The target was the transcription regulator TrmB N-terminal domain-containing protein from Nitrosopumilus sp. b3.

Target sequence: MKILSPKREASEMREEILKKLKTFGLGDYESRVYFTLQVNGKTKAGMLWKEAGVPQSKIYYLLDALEMKGLVEQTQRNPREVRAKSFLRFANEYLTEKKILLREIDESIKENKYLLKGFRRRRVFS

Starting minibinder sequence: SEEAEELEEEVEALEEELAELEEEERRARRRGGRRGEAELEQVSVDALVLAFLAARVARKLAEFGSPEAEELAERVDEVIVKAGKLVLQ

Predicted structure:
Amino acid sequence: MKILSPKREASEMREEILKKLKTFGLGDYESRVYFTLQVNGKTKAGMLWKEAGVPQSKIYYLLDALEMKGLVEQTQRNPREVRAKSFLRFANEYLTEKKILLREIDESIKENKYLLKGFRRRRVFS
Amino acid sequence: SEEAEELEEEVEALEEELAELEEEERRARRRGGRRGEAELEQVSVDALVLAFLAARVARKLAEFGSPEAEELAERVDEVIVKAGKLVLQ
């Protein structure tokens, strides 16, 4: 068992936070970019890829993807500068959509059970 | 200084929010079942947001750099650790 200082333990918690972001449908590189923006605030794209540890060639595609998810917004066009938007709204919408999907699947299963009962009744009486 | 007082207020707000989330976690675990699980997932999301806010405050404290900021940074690091544990539950 390691006994870590609060500073070192907080640094190690970064990887767990990135894992949690991925459970909400973010890719690994998207999670790294988003985390970096949350910590640093507004950041120019030319600095962001290096700080986030993602390939330079992918940064603009990653920012576009995060903007489509509503997690990033552009604050300046030339040079491109961006900032993180709140994860709370995104997460709540994601969880709501998941709950709706699960309810629809459950209702479909119940409907199929009802139809199967109907087929058994018709066989018996026909 | 005024800046250090503002940073201390931010740290205190983080600590208060952490305490609220820890109580919500305990309440959700006592509830159990599907409602308890849904409440724990919400705590996990709120804890993730708290960890982001705490990490930003930690960055501000590191930039400030005074002896007062070092004590506050240790408190913020503790918030990050505890919030992260709530994220992982």

All structures and binding outcomes here were computed, not measured.

## Design 1: Glu41→His + Ala51→Leu

With Glu41→His + Ala51→Leu in helix 2, predicted binding was weaker than for the starting design, which remained the current lead. Binder Glu41 had rested against target Leu95, while Ala51 had grazed target Ile17. Leucine may have been too bulky there, but the variant could not be placed reliably, and neither edit was tested alone.

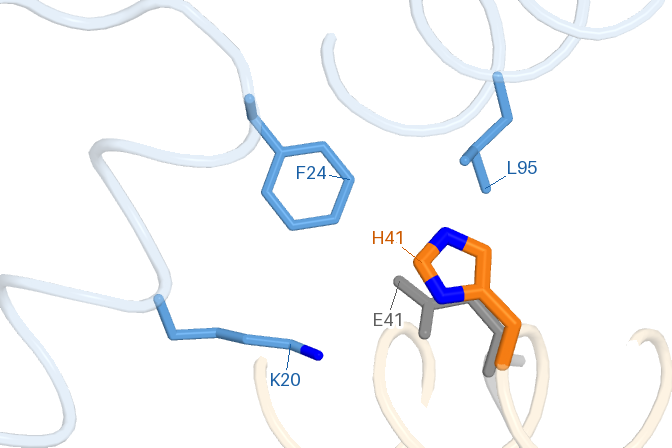
Glu41→His near target Lys20, Phe24 and Leu95, with the old side chain gray, the new one orange and target residues blue. Each close-up shows one of several predicted models, with close polar atoms joined by dashes; the text goes by what most predictions agree on, which may be fewer bonds.

## Design 2: Gly84→Ala + Lys85→Thr

According to the model, Gly84→Ala + Lys85→Thr likely diminished binding. In helix 3 of the current lead, Gly84 lay just within reach of target Met13, and Lys85 formed a salt bridge with target Glu9. The new geometry was uncertain, but short, neutral threonine could not preserve that charge pair, a plausible part of the loss.

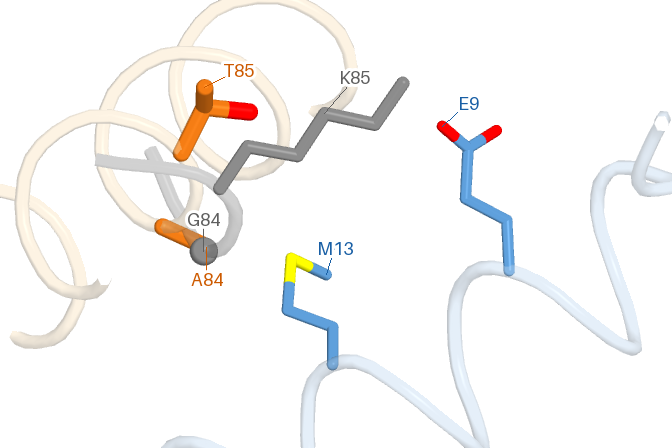
Gly84→Ala + Lys85→Thr with target Glu9 and Met13.

## Design 3: Gly65→Pro

The binder was altered by Gly65→Pro, and its predicted grip stayed about as it was. Proline restricts the backbone far more than glycine, but neither made lasting contact with the target from this loop position. The edit was not kept.

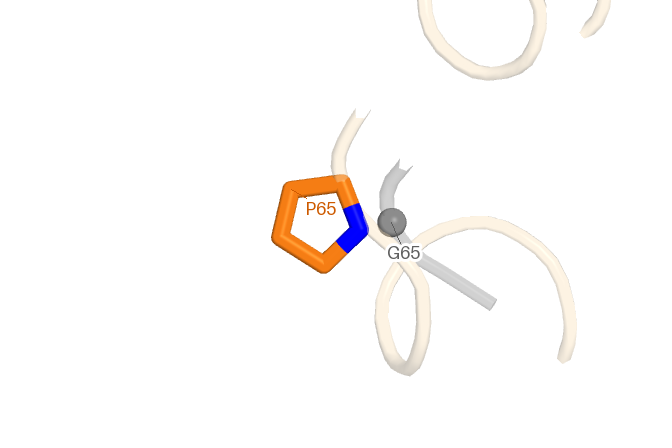
Gly65→Pro, with no target residue close enough to draw.

## Design 4: Val87→Lys

With Val87→Lys in helix 3, modelled binding was weaker than for the current lead. Binder Val87 had leaned on target Lys20. Placing another positive charge beside that lysine may have caused repulsion, though no dependable structure emerged to show it.

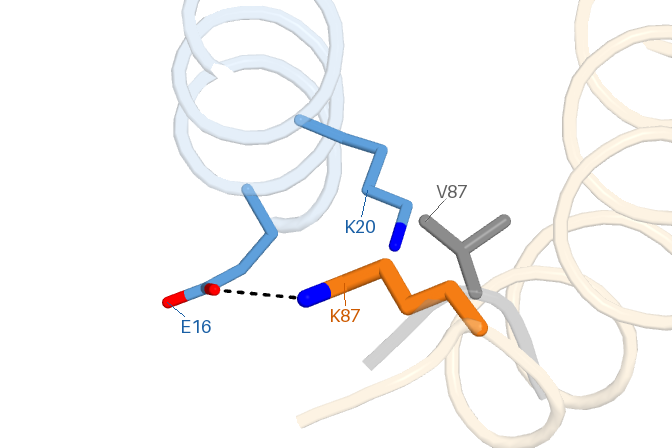
Val87→Lys beside target Glu16 and Lys20.

## Design 5: Val45→Ala + Leu48→Ala

The model indicated that Val45→Ala + Leu48→Ala likely diminished binding greatly. From helix 2, binder Val45 had contacted target Phe24 and Ala91, and Leu48 had met target Ile17 and Phe87. The variant had no well-defined bound position. Trimming both side chains to methyl groups probably left this hydrophobic surface poorly covered.

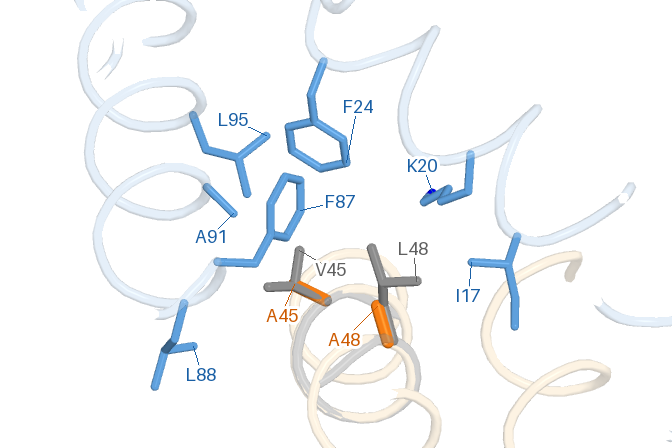
Val45→Ala + Leu48→Ala laid onto the earlier design's pose, near target Ile17, Phe24, Phe87 and Ala91.

## Design 6: Asp77→Asn + Val81→Ile

Helix 3 received Asp77→Asn + Val81→Ile, which loosened the binder's predicted grip. Binder Asp77 had fitted against target Pro6, Lys7 and Ala10, and Val81 against target Glu9 and Ala10. One edit removed a negative charge near a lysine, and the other added bulk. Either could have mattered, and the new contacts were too uncertain to interpret.

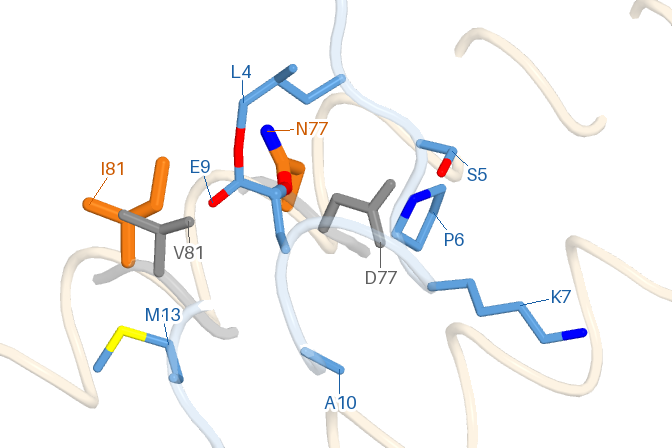
Asp77→Asn + Val81→Ile near target Pro6, Lys7, Glu9 and Ala10.

## Design 7: Asp77→Glu

With Asp77→Glu alone, computed binding was weaker than for the current lead. Glutamate kept the charge but added a methylene group where aspartate had met target Pro6, Lys7 and Ala10. Although the complex was not modelled with confidence, the result suggested that side-chain length mattered here.

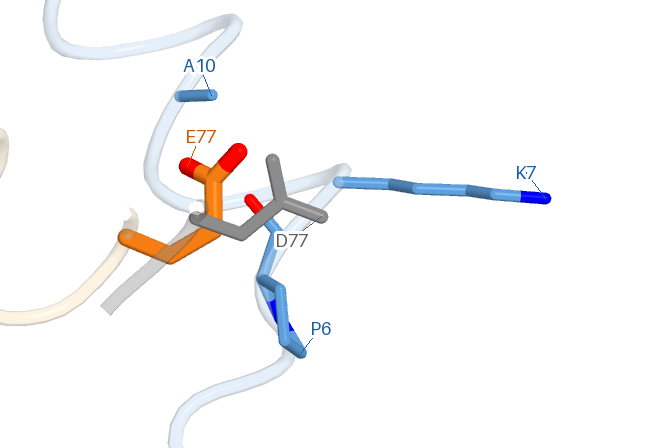
Asp77→Glu with target Pro6, Lys7 and Ala10.

## Design 8: Phe52→Leu + Asp77→Phe

By the model's account, Phe52→Leu + Asp77→Phe likely reduced binding sharply. Binder Phe52, on helix 2, had nestled among target Ile17, Leu21, Tyr34, Phe35, Gln38 and Phe87. Leucine may have underfilled that pocket, while a ring at binder position 77 may have crowded target Pro6, Lys7 and Ala10. No reliable arrangement was found, and the two effects could not be separated.

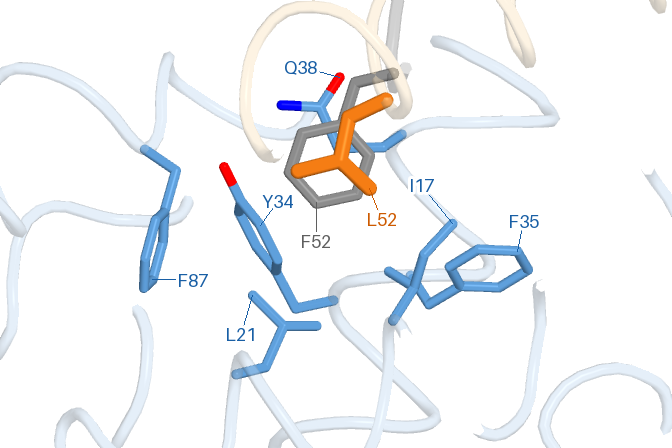
Phe52→Leu among target Ile17, Leu21, Tyr34, Phe35, Gln38 and Phe87.

## Design 9: Gly84→Lys + Leu88→Met

The binder was changed by Gly84→Lys + Leu88→Met, and its modelled grip became much looser. On helix 3, binder Gly84 had brushed target Met13, and binder Leu88 had lain against target Glu16. The variant's placement was unresolved. Both designs that enlarged position 84 fared worse, hinting at limited room, but each carried a second edit.

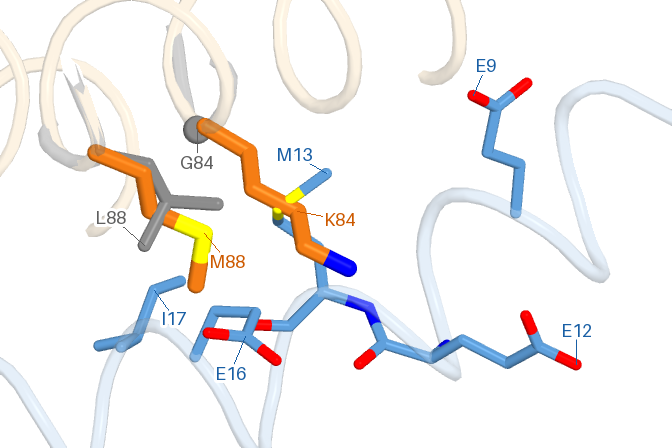
Gly84→Lys + Leu88→Met laid onto the earlier design's pose, near target Glu12, Met13 and Glu16.

## Design 10: Ala38→Glu + Leu53→Ala

With Ala38→Glu + Leu53→Ala in helix 2, predicted binding was stronger than for the starting design, and this variant became the current lead. Neither original residue had engaged the target steadily, nor did Ala53, but Glu38 just reached target Lys99, possibly adding charge attraction. Elsewhere, binder Ala55 settled against target Val39, and Arg56 against target Gln38. Neither edit could be credited alone.

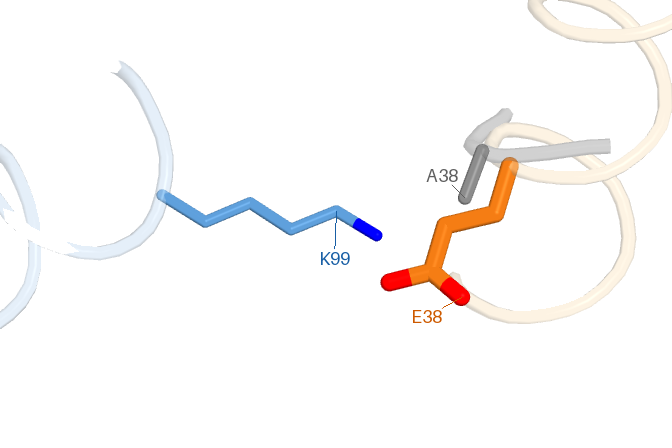
Ala38→Glu beside target Lys99.

## Design 11: Glu74→Tyr

From what the model said, Glu74→Tyr likely enhanced binding. On helix 3, binder Glu74 had only skimmed target Pro6, whereas tyrosine packed against it. Aromatic rings often pair well with the ring of proline, which may explain the gain. The edit joined the current lead.

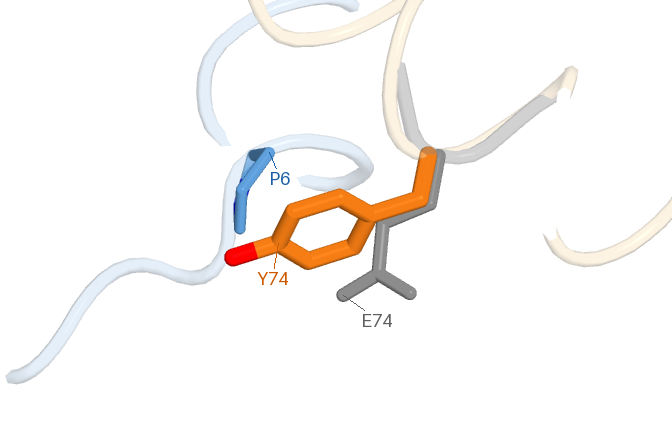
Glu74→Tyr beside target Pro6.

## Design 12: Asp77→Glu + Glu78→Asp

The current lead was altered by Asp77→Glu + Glu78→Asp, and its predicted grip loosened severely. Unlike Asp77, binder Glu77 missed target Lys7 and Ala10 and scarcely reached Pro6. Binder Glu78 had also rested on that proline, but Asp78 held no steady contact.

The losses spread along helix 3: Tyr74 no longer packed against target Pro6, nor Val81 against target Glu9 and Ala10. With charge unchanged, the swap probably disturbed the shape match.

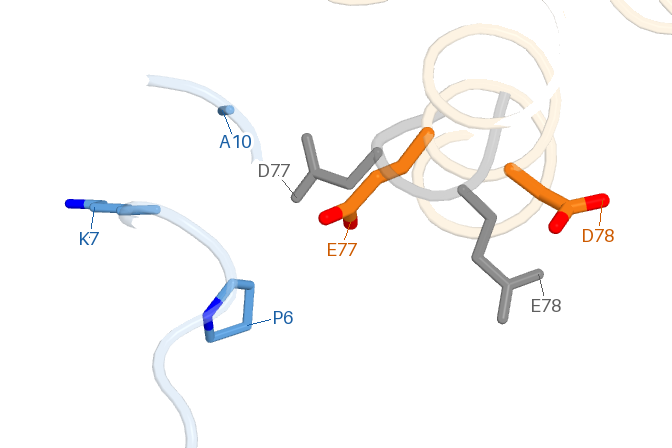
Asp77→Glu + Glu78→Asp with target Pro6, Lys7 and Ala10.

## Design 13: Asp77→Met

With Asp77→Met in place, binding was expected to be far weaker than for the current lead. A longer, uncharged chain replaced the aspartate that had fitted target Pro6, Lys7 and Ala10, and no trustworthy complex resulted. Together with Asp77→Glu, this suggested a need for a short side chain, perhaps also a negative one.

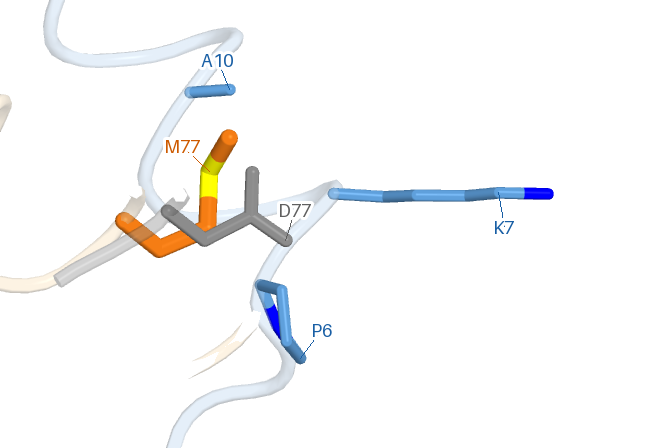
Asp77→Met near target Pro6, Lys7 and Ala10.

## Design 14: Ala55→Phe

The model suggested that Ala55→Phe likely enhanced binding greatly. On helix 2, binder Ala55 had contacted only target Val39. Phenylalanine kept that contact and reached target Arg14, Ile17 and Phe35, while binder Ile80 gained packing against target Met13. The ring probably filled a largely hydrophobic space that alanine had left open. The edit was carried into the current lead.

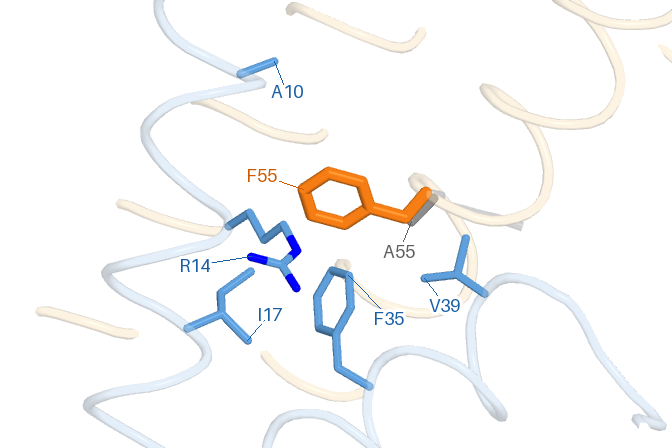
Ala55→Phe among target Arg14, Ile17, Phe35 and Val39.

## Design 15: Glu78→Phe

Helix 3 was altered by Glu78→Phe, leaving the computed grip about as it was. Binder Glu78 had rested on target Pro6, which phenylalanine touched only lightly. Another aromatic ring near this proline apparently offered no advantage, and the edit was not adopted.

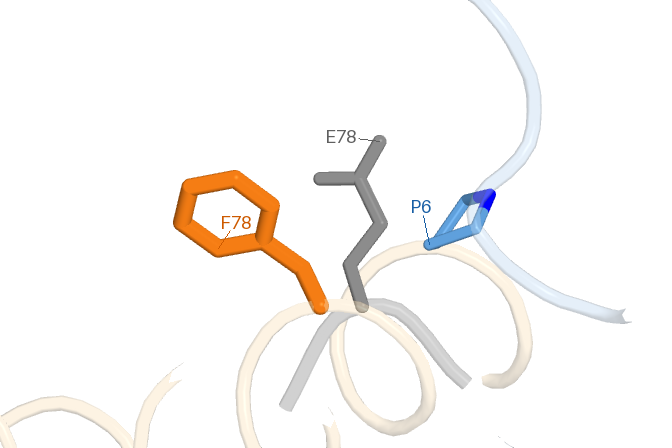
Glu78→Phe beside target Pro6.

## Design 16: Lys85→Arg

With Lys85→Arg in helix 3, predicted binding was about the same as for the current lead. Arginine formed a salt bridge with target Glu9 just as lysine had, suggesting that either positive group could serve. Lysine was retained.

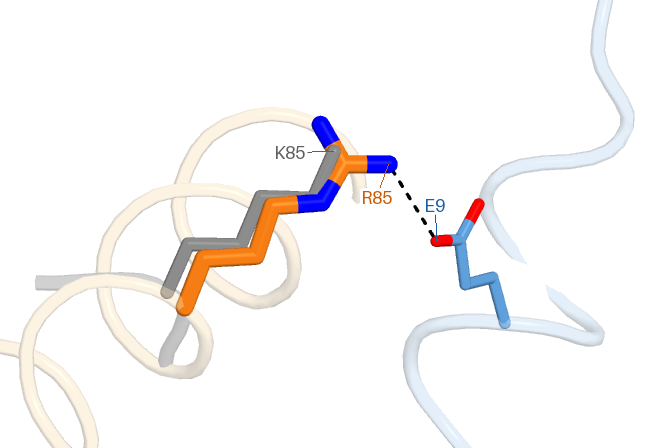
Lys85→Arg beside target Glu9.

## What the predictions favored

The best design carried Ala38→Glu + Leu53→Ala + Ala55→Phe + Glu74→Tyr. It was predicted to bind far better than the starting design, through a confidently modelled interface.

Final sequence: SEEAEELEEEVEALEEELAELEEEERRARRRGGRRGEEELEQVSVDALVLAFAAFRVARKLAEFGSPEAEELAYRVDEVIVKAGKLVLQ

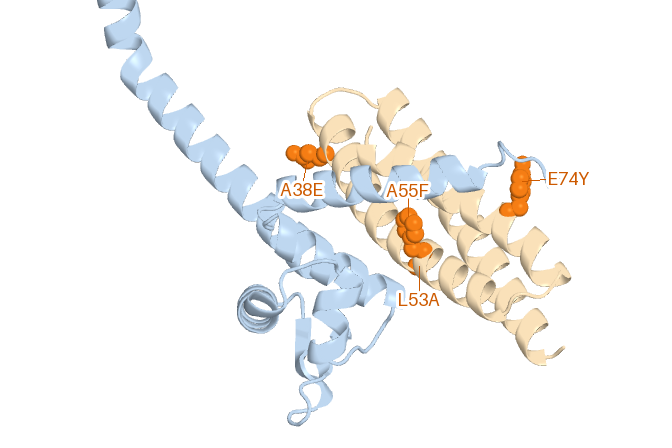
The whole final complex, with the target pale blue, the binder pale orange and side chains that differ from the start as orange spheres.

On binder helix 2, the predictions favored a hydrophobic face: Val45 against target Ala91, Leu48 against target Ile17 and Phe87, and aromatic rings at positions 52 and 55 around target Phe35. Beside them, binder Arg56 and Arg59 hydrogen-bonded to target Gln38 and Asn40, respectively, though neither arginine was varied. Binder Glu38 and Ala53 were supported only as a pair.

On helix 3, they favored tyrosine at position 74 against target Pro6, aspartate at 77 beside target Pro6, Lys7 and Ala10, and lysine or arginine at 85 opposite target Glu9. They argued against lengthening binder Asp77 or placing lysine at 87. On the less direct evidence of paired edits, they also disfavored shrinking the hydrophobic side chains at binder positions 45, 48 and 52, or enlarging Gly84.